# Nanobody variants against a DUF1416 domain-containing protein

Target, a DUF1416 domain-containing protein from an Actinomycetes bacterium: MCGANPERTQTGDYAITGTVAVDGVRRPGAYVRLLDKDGEFVAESPTSREGSFAFFAAPGDWTVRLILPTGSIDRRTVLTEKGGASVEFAV

Starting nanobody (numbered sequentially, with residues below being the binder's unless marked as the target's): QVQLQESGGGLVQPGGSLRLSCAASGLVDGLNYMSWYRQAPGKERELVATTSLNIDFVQYADSVKGRFTISRDNAKNTVSLQMNSLKPEDTAVYYCNLLSLIDGKQYWYWGQGTQVTVSS

In silico complex, binder last:
């Protein structure tokens, strides 16, 4: 029971993960938001040093919004009970 | 070898407070989220609160907002959950959890859990 195997980590726990890259380079410090199915704000995160982020959410329909100085980019995703939602921004 | 060590559970009266702690060892360089989950008898495990050791991020379940506060001590790789205004509905086993994101892969680790009982 100590620690989960990386390839078999799903025990009912759900995350939407992702990355942000600009011109092929992972971008730290970008901001992303999680919006629910009705477009309501749920959470916000900067990206890590490696351009990564995660949000913890129940299965359902979600939108991840990348916020840029020039505007925003939305990616819709569906988190299922099988897990594994991943959202990539390549701009 | 990542290890999570929880402490601080117990029995408390409604309206009382408890503070849970979780210390992580064996962490590798990556994006690390430390969370508290809980599971009541007959229910699915649910998220309570999350923070990151690396970035400025917190999330709370709606059911605990305003009553519970997650905090971190990065020098010790420790997160704490301050639980105030406890209700019988908060009775559950509370699990510390670590999610590490490394090179696009998710690595999930769990503590053994600590019992919190809120009863008259």
């Amino acid at each position: 029971m100590c620690g989960a195997n990386p390839e078999r980590t799903q025990t009912g726990d759900y995350a939407i993960t992702g990355t942000v890259a600009v011109d092929g380079v992972r971008r730290p410090g970008a901001y992303v938001r999680l919006l629910d199915k009705d477009g309501e704000f749920v959470a916000e995160s900067p990206t890590s040093r490696e351009g990564s982020f995660a949000f913890f959410a129940a299965p359902g329909d979600w939108t991840v919004r990348l916020i840029l100085p020039t505007g925003s980019i939305d990616r819709r995703t569906v988190l299922t009970e099988k897990g594994g939602a991943s959202v990539e921004f390549a701009v | 070898q990542v290890q999570l060590q929880e402490s601080g559970g117990g029995l408390v009266q409604p309206g009382g407070s408890l503070r849970l702690s979780c210390a992580a060892s064996g962490l590798v360089d990556g994006l690390n989220y430390m969370s508290w989950y809980r599971q009541a008898p007959g229910k699915e495990r649910e998220l309570v609160a999350t923070t990151s050791l690396n970035i400025d991020f917190v999330q709370y379940a709606d059911s605990v907002k305003g009553r519970f506060t997650i905090s971190r001590d990065n020098a010790k790789n420790t997160v704490s959950l301050q639980m105030n205004s406890l209700k019988p509905e908060d009775t559950a086993v509370y699990y510390c959890n670590l999610l590490s994101l490394i090179d696009g892969k998710q690595y999930w680790y769990w503590g053994q859990g600590t019992q919190v009982t809120v009863s008259s």

Binding was never measured; every structure and effect described here was a computed prediction.

## 1. p.Leu31Asp and p.Asn54Glu

The p.Leu31Asp, p.Asn54Glu variant was predicted to gain affinity and became the baseline. In CDR1, Leu31 had rested against target Ser48, Ser52 and Phe53, whereas Asp31 hydrogen-bonded to both serines, plausibly a better match for their hydroxyls. Position 54 in CDR2 made no stable contact before or after. Elsewhere, framework Arg45 gained a salt bridge to target Asp13, and Trp108 reached target Tyr14.

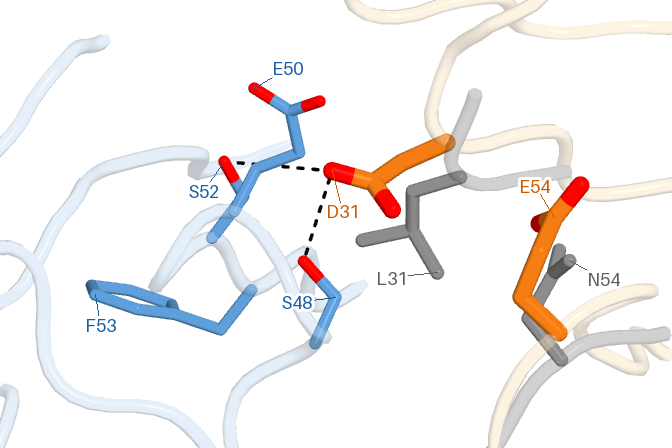
p.Leu31Asp and p.Asn54Glu, with old side chains gray, new ones orange, and target Ser48, Glu50, Ser52 and Phe53 blue. The close-ups each come from a single predicted structure, whose polar contacts are dashed; the text follows the consensus of the predictions, so the two can differ.

## 2. p.Asp56Leu, p.Leu99Ile and p.Tyr107Phe

With p.Asp56Leu, p.Leu99Ile and p.Tyr107Phe, predicted binding appeared greatly diminished. Position 56 still only grazed target Pro46. In CDR3, Ile99 kept leucine's contact with target Phe56, while Phe107 lost tyrosine's contact with target Pro6. Phe57 also left target Glu44, and Trp108 left target Phe56, perhaps because isoleucine's earlier branching disturbed the neighbouring packing.

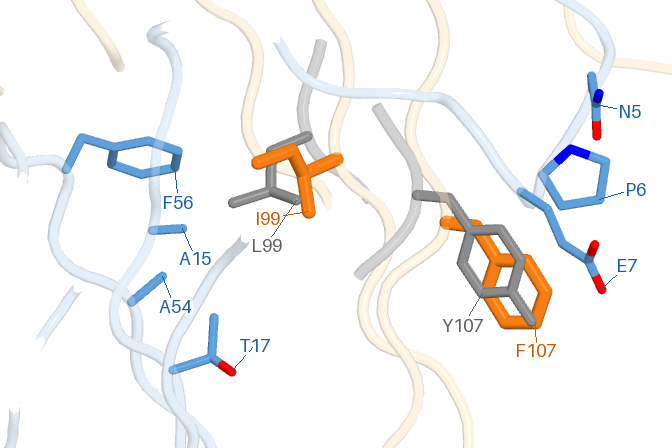
p.Leu99Ile and p.Tyr107Phe with target Pro6, Ala15 and Phe56.

## 3. p.Ser52Asn, p.Gln106Pro and p.Trp108Phe

Together, p.Ser52Asn, p.Gln106Pro and p.Trp108Phe were roughly neutral for predicted affinity and were not retained. In CDR3, Pro106 gave up glutamine's hydrogen bond to target Thr17. The smaller Phe108 kept target Asp13 and Ala15 but lost target Thr9, Tyr14 and Phe56. The Arg45 salt bridge and Ile55's contact with target Ser48 also went.

Position 52 made no lasting contact, yet Glu54 gained a salt bridge to target Arg49, Asp31 settled against target Ser48, and Leu101 reached target Ser52. These gains may have offset the losses.

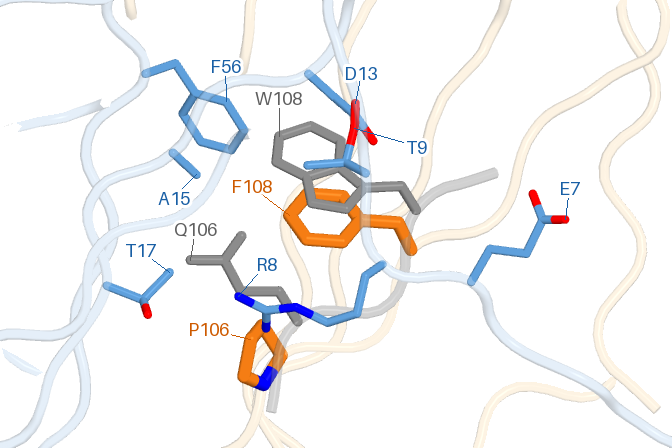
p.Trp108Phe and p.Gln106Pro with target Thr9, Asp13, Ala15, Thr17 and Phe56.

## 4. p.Thr50Lys and p.Phe57Trp

The computed reading on p.Thr50Lys with p.Phe57Trp was a probable large loss in affinity. In CDR2, Lys50 still met target Phe56, but brought a charge near that nonpolar ring. Phe57 had lain against target Glu44, Ser45 and Phe55, whereas Trp57 only brushed target Phe56. The binder shifted, and despite some new contacts, it lost the Arg45 salt bridge and the hydrogen bonds from Tyr33 and Gln59 to the target backbone.

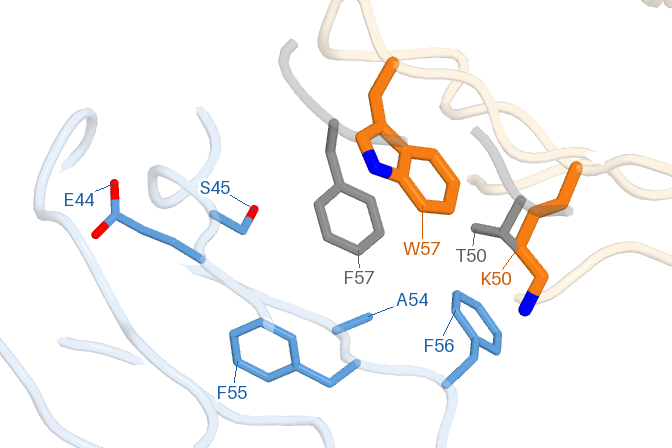
p.Phe57Trp and p.Thr50Lys with target Glu44, Ser45, Phe55 and Phe56.

## 5. p.Asp31Tyr, p.Ile55Arg and p.Leu99Ile

As modelled, p.Asp31Tyr, p.Ile55Arg and p.Leu99Ile probably left the nanobody binding far less tightly. The substitutions replaced Asp31's serine-binding carboxylate, put a long cation where Ile55 had covered target Pro46 and Ser48, and reshaped a contact with target Phe56. The variant could not be placed reliably, so its new contacts were unknown.

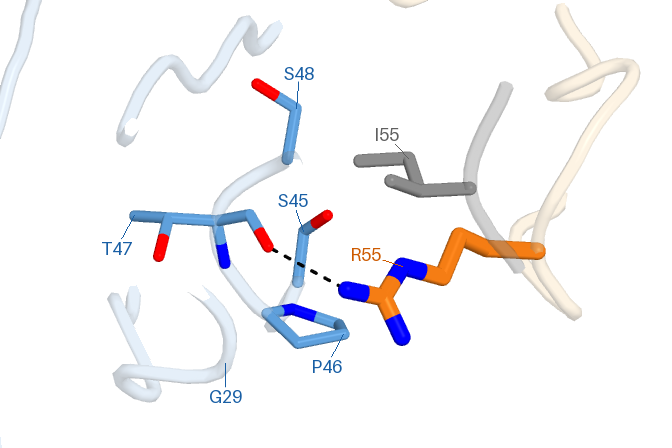
p.Ile55Arg with target Ser45, Pro46, Thr47 and Ser48.

## 6. p.Tyr33Pro, p.Leu99Arg and p.Leu101Ile

The p.Tyr33Pro, p.Leu99Arg, p.Leu101Ile variant was predicted to lose much of its affinity. No dependable binding geometry emerged. Tyr33 in CDR1 had hydrogen-bonded to the backbone of target Ala54 and, with Leu99, lined target Phe56, while Leu101 had touched target Thr17. Losing the tyrosine and adding a charge there plausibly spoiled a hydrophobic cluster.

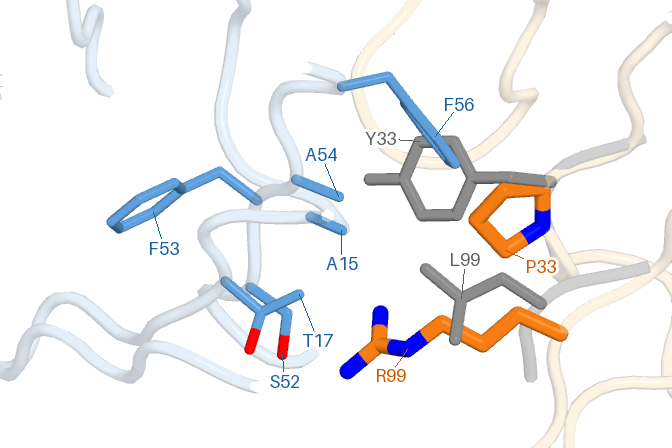
p.Leu99Arg and p.Tyr33Pro laid onto the baseline pose, with target Thr17, Ala54 and Phe56.

## 7. p.Asp31Tyr, p.Gln106Pro and p.Trp108Phe

In the presence of p.Asp31Tyr, p.Gln106Pro and p.Trp108Phe, modelled binding appeared sharply diminished. Tyr31 lay against target Ser48, Arg49 and Glu50 without aspartate's hydrogen bonds. Pro106 again lost the bond to target Thr17, and Phe108 kept only target Asp13 and Ala15. The same CDR3 pair had been tolerated in variant 3, suggesting that Tyr31 was costly, that Asn52 had compensated, or both.

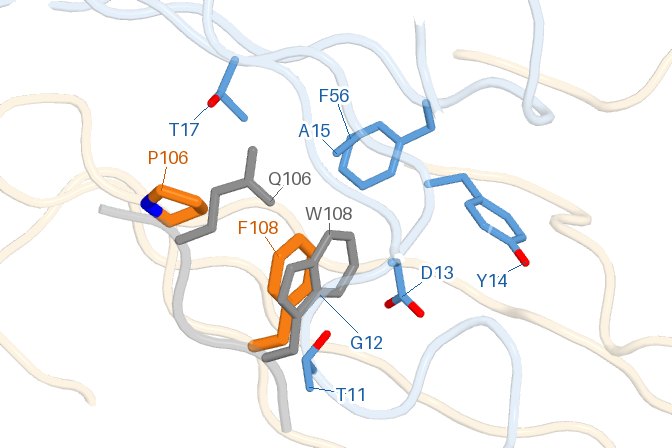
p.Trp108Phe and p.Gln106Pro with target Asp13, Tyr14, Ala15, Thr17 and Phe56.

## 8. p.Val28Ile, p.Asp103Gly and p.Gln106Arg

The p.Val28Ile, p.Asp103Gly and p.Gln106Arg substitutions enhanced predicted affinity, and all joined the baseline. Arg106 preserved the hydrogen bond to target Thr17, added bonds to target Ser86 and the backbone of target Ala85, and lay against target Gly84. Positions 28 and 103 had no persistent contact in either form, and Trp108 lost target Tyr14. Arginine's reach and extra hydrogen-bond donors offered the likeliest explanation, although it was not tested alone.

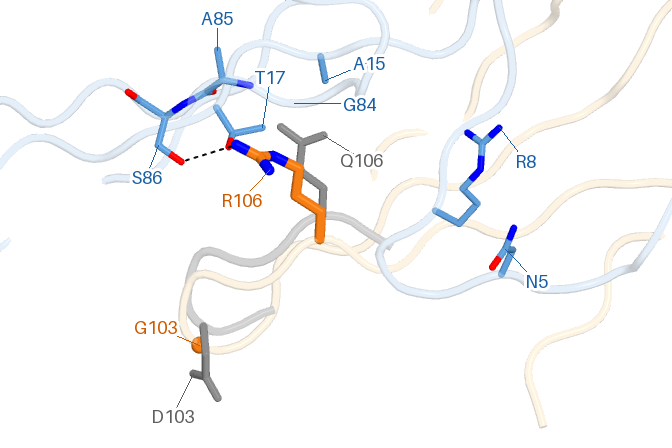
p.Gln106Arg and p.Asp103Gly with target Thr17, Gly84, Ala85 and Ser86.

## 9. p.Phe57Trp and p.Tyr107Phe

For p.Phe57Trp with p.Tyr107Phe, the prediction read as a probable loss in affinity. Trp57 hydrogen-bonded to the backbone of target Glu44 and touched target Ser45 and Phe56, but gave up target Phe55. Phe107 again lost target Pro6. The new bond apparently did not repay the lost packing.

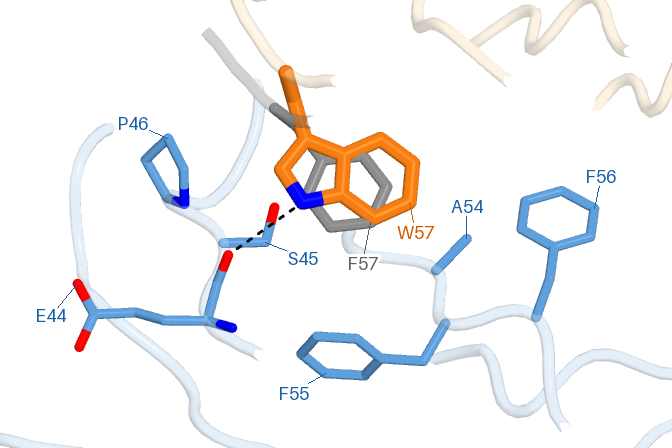
p.Phe57Trp with target Glu44, Ser45, Phe55 and Phe56.

## 10. p.Asp31Tyr, p.Tyr33Gly and p.Phe57Leu

Together, p.Asp31Tyr, p.Tyr33Gly and p.Phe57Leu were expected to leave the nanobody binding much less tightly. The complex was too uncertain to assign contacts. The variant lacked the carboxylate that had bound target Ser48 and Ser52, the phenol beside target Ala54 and Phe56, and the ring against target Phe55. Any of these losses could have mattered.

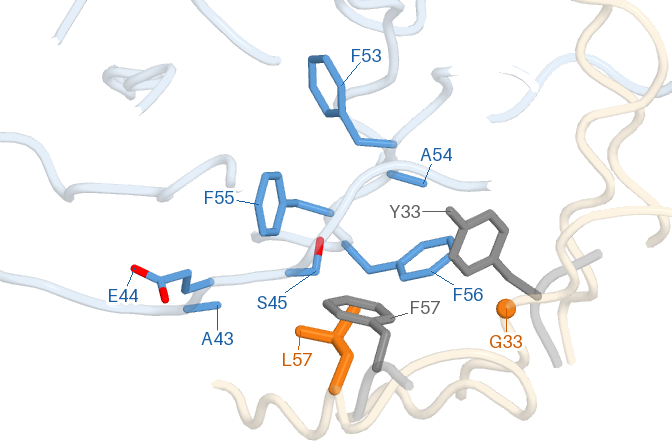
p.Phe57Leu and p.Tyr33Gly with target Glu44, Ala54, Phe55 and Phe56.

## 11. p.Phe57Tyr and p.Tyr109Phe

The p.Phe57Tyr, p.Tyr109Phe variant was predicted to lose affinity. Tyr57 kept phenylalanine's contacts with target Glu44, Ser45 and Phe55, while Phe109 in CDR3 lost tyrosine's contact with target Ala4. These small differences did not clearly explain the result.

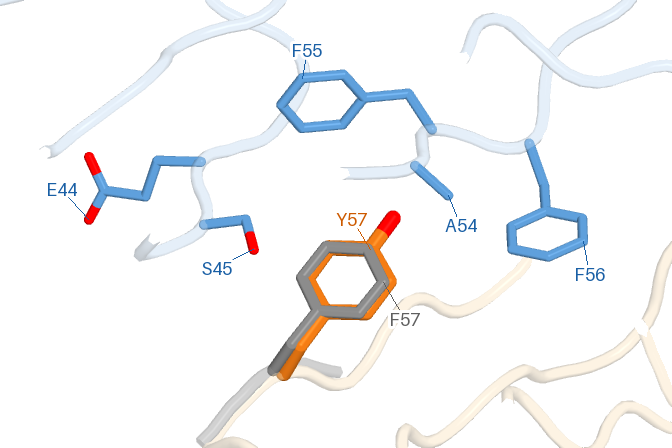
p.Phe57Tyr with target Glu44, Ser45 and Phe55.

## 12. p.Ser52Asn and p.Val58Thr

With p.Ser52Asn and p.Val58Thr, predicted binding appeared enhanced, and both entered the baseline. Neither CDR2 position held a stable target contact before or after. However, Glu54 gained a salt bridge to target Arg49, Asp31 settled against target Ser48, and Leu101 reached target Ser52. The same gains had accompanied Asn52 in variant 3, suggesting that it acted indirectly, perhaps by shaping the loop.

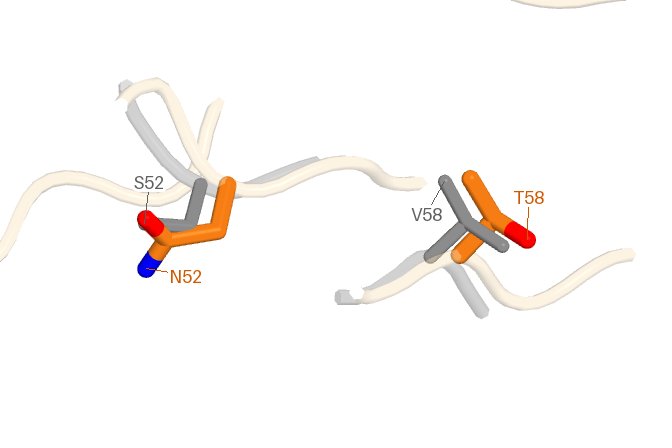
p.Ser52Asn and p.Val58Thr, with no target residue near enough to draw.

## 13. p.Ser35Glu and p.Leu101Phe

The p.Ser35Glu and p.Leu101Phe substitutions greatly reduced computed affinity. Ser35 had only skimmed target Phe56, whereas Glu35 pressed against it and formed a salt bridge with target Arg8. Phe101 kept target Thr17 and Ser52. The binder moved, pairing Arg106 with target Glu88 but breaking its baseline hydrogen bond to the backbone of target Gly83, as well as the Arg45 salt bridge. The added bulk may have displaced the binder at a cost that new salt bridges could not cover.

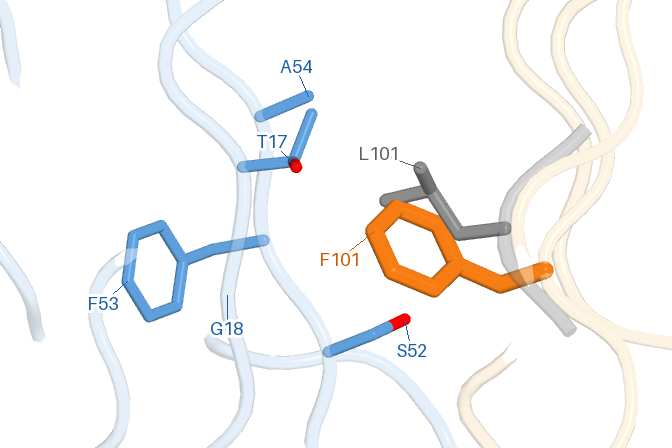
p.Leu101Phe with target Thr17, Gly18 and Ser52.

## 14. p.Tyr33Arg and p.Phe57Tyr

The computed verdict on p.Tyr33Arg with p.Phe57Tyr was a probable large loss in affinity. Arg33 still touched target Ala54 but lost the backbone hydrogen bond and the contact with target Phe56. Tyr57 kept target Ser45 but not target Phe55, and the Arg45 salt bridge went. The milder loss with Tyr57 in variant 11 pointed toward Arg33, although the backgrounds differed.

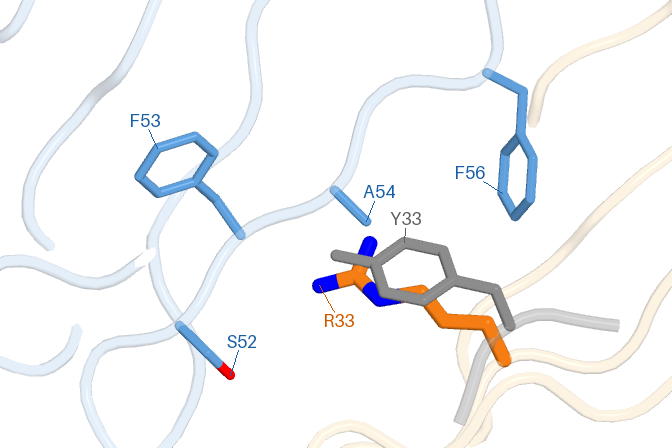
p.Tyr33Arg with target Ala54 and Phe56.

## 15. p.Leu99Ile and p.Tyr109Met

In the prediction, p.Leu99Ile and p.Tyr109Met probably left the nanobody binding far less tightly. Ile99 still met target Phe56, while Met109 lost tyrosine's faint contacts with target Arg8 and Thr9. The binder shifted, separating Arg45 from target Asp13 and breaking Arg106's bond to target Gly83. As in variants 2 and 5, Ile99 accompanied a large loss, suggesting that shape mattered here as well as hydrophobicity.

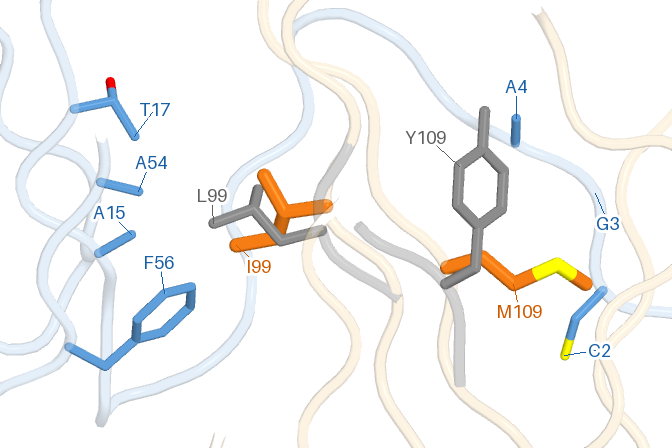
p.Leu99Ile and p.Tyr109Met with target Ala4, Ala15 and Phe56.

## 16. p.Gln59Tyr and p.Tyr109Phe

The p.Gln59Tyr, p.Tyr109Phe variant was expected to lose affinity heavily. Gln59 in CDR2 had lain against target Phe56 and hydrogen-bonded to its backbone. Tyr59 scarcely reached that residue, presumably because a rigid ring could not reproduce the amide's geometry. Phe109 lost the light contacts with target Arg8 and Thr9, and framework Tyr37 and Arg45 both released target Asp13.

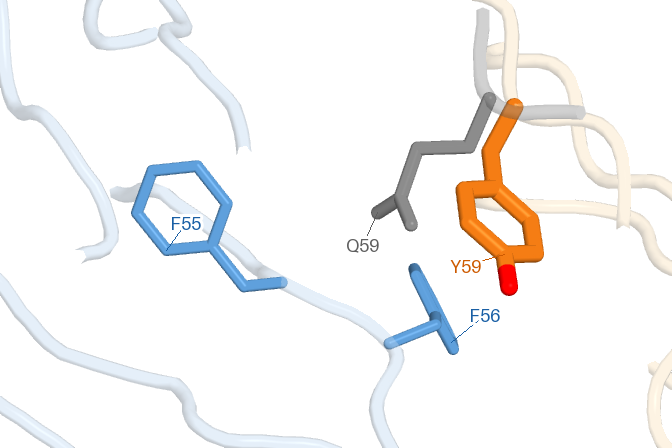
p.Gln59Tyr with target Phe55 and Phe56.

## 17. p.Phe57Ile and p.Leu101Asn

In the presence of p.Phe57Ile and p.Leu101Asn, modelled binding appeared much diminished. Ile57 touched target Pro46 instead of target Ser45 and Phe55. Asn101 kept target Thr17 and bonded to the backbone of target Phe53, but the binder moved, breaking hydrogen bonds from Asp31 to target Ser48 and from Arg106 to target Gly83. The new polar contact seemed a poor exchange for the original fit.

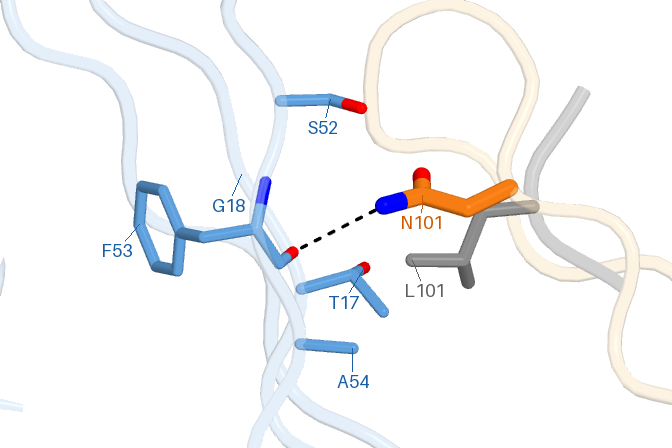
p.Leu101Asn with target Thr17, Ser52 and Phe53.

## 18. p.Ser35Met and p.Leu101His

The p.Ser35Met and p.Leu101His substitutions strongly reduced predicted affinity. Met35 made fuller contact with target Phe56 than serine had, and His101 added target Gly18 to leucine's partners. Yet the binder was repositioned. Trp108 gained a hydrogen bond to target Asp13, but Tyr37 and Arg45 lost that residue, and Asp31 lost its bond to target Ser48. As in variant 13, enlarging position 35 while placing a ring at 101 may have crowded the interface.

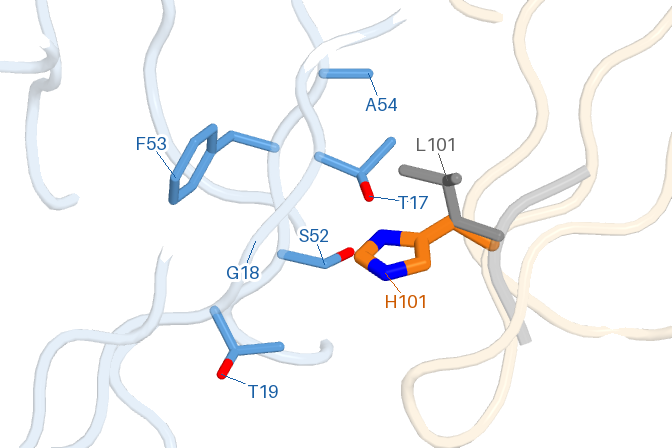
p.Leu101His with target Thr17, Gly18 and Ser52.

## 19. p.Glu54Arg and p.Ile55Val

For p.Glu54Arg with p.Ile55Val, the prediction pointed to a probable large loss in affinity. Arg54 put a positive charge beside target Arg49, replacing a salt bridge with likely repulsion. The shorter Val55 kept target Pro46 but lost target Ser48. The binder shifted, costing Leu101 its contact with target Ser52 and Arg106 its bond to target Gly83.

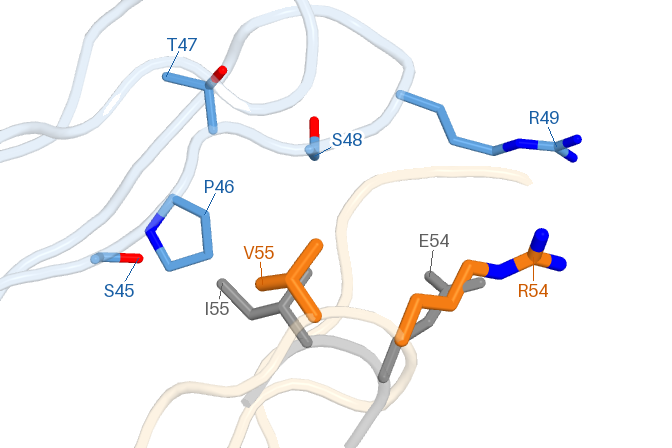
p.Ile55Val and p.Glu54Arg with target Pro46, Ser48 and Arg49.

## Final design

Variant 12 was the best overall and was predicted to bind far better than the starting nanobody. It carried p.Val28Ile, p.Leu31Asp, p.Ser52Asn, p.Asn54Glu, p.Val58Thr, p.Asp103Gly and p.Gln106Arg, and its interface was modelled with confidence.

Final sequence: QVQLQESGGGLVQPGGSLRLSCAASGLIDGDNYMSWYRQAPGKERELVATTNLEIDFTQYADSVKGRFTISRDNAKNTVSLQMNSLKPEDTAVYYCNLLSLIGGKRYWYWGQGTQVTVSS

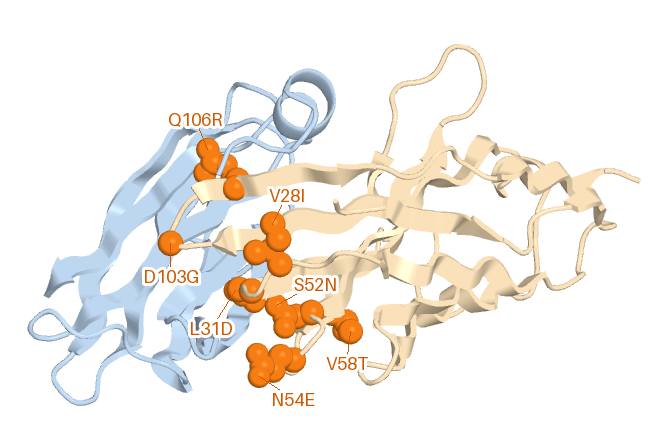
The final complex, with the target pale blue, the binder pale orange and side chains differing from the start as orange spheres.

## What this target wants from a binder

The predictions favored preserving the snug cluster of Tyr33, Leu47, Thr50, Gln59, Leu99 and Trp108 around target Phe56, with Tyr33 and Gln59 also hydrogen-bonding to the target backbone. Beside it they favored nonpolar side chains of particular shapes: Ile55 on target Pro46 and Ser48, Phe57 on target Ser45 and Phe55, and Leu101 on target Thr17 and Ser52.

Around that core, they favored matched polar groups: aspartate at 31 for target Ser48 and Ser52, glutamate at 54 for target Arg49 (apparently helped by Asn52), and arginine at 106 spanning target Thr17 and target Gly83 to Ser86. Framework Arg45 paired with target Asp13, a salt bridge that many weaker variants lost.

The predictions disfavored positive charge near target Phe56 or Arg49, isoleucine at 99, tyrosine at 31, added bulk at 35 and 101, and replacement of Tyr33, Phe57 or Gln59. Because substitutions always came in groups, each preference remained an inference. Extra contacts did not rescue any variant in which the binder shifted out of its original position.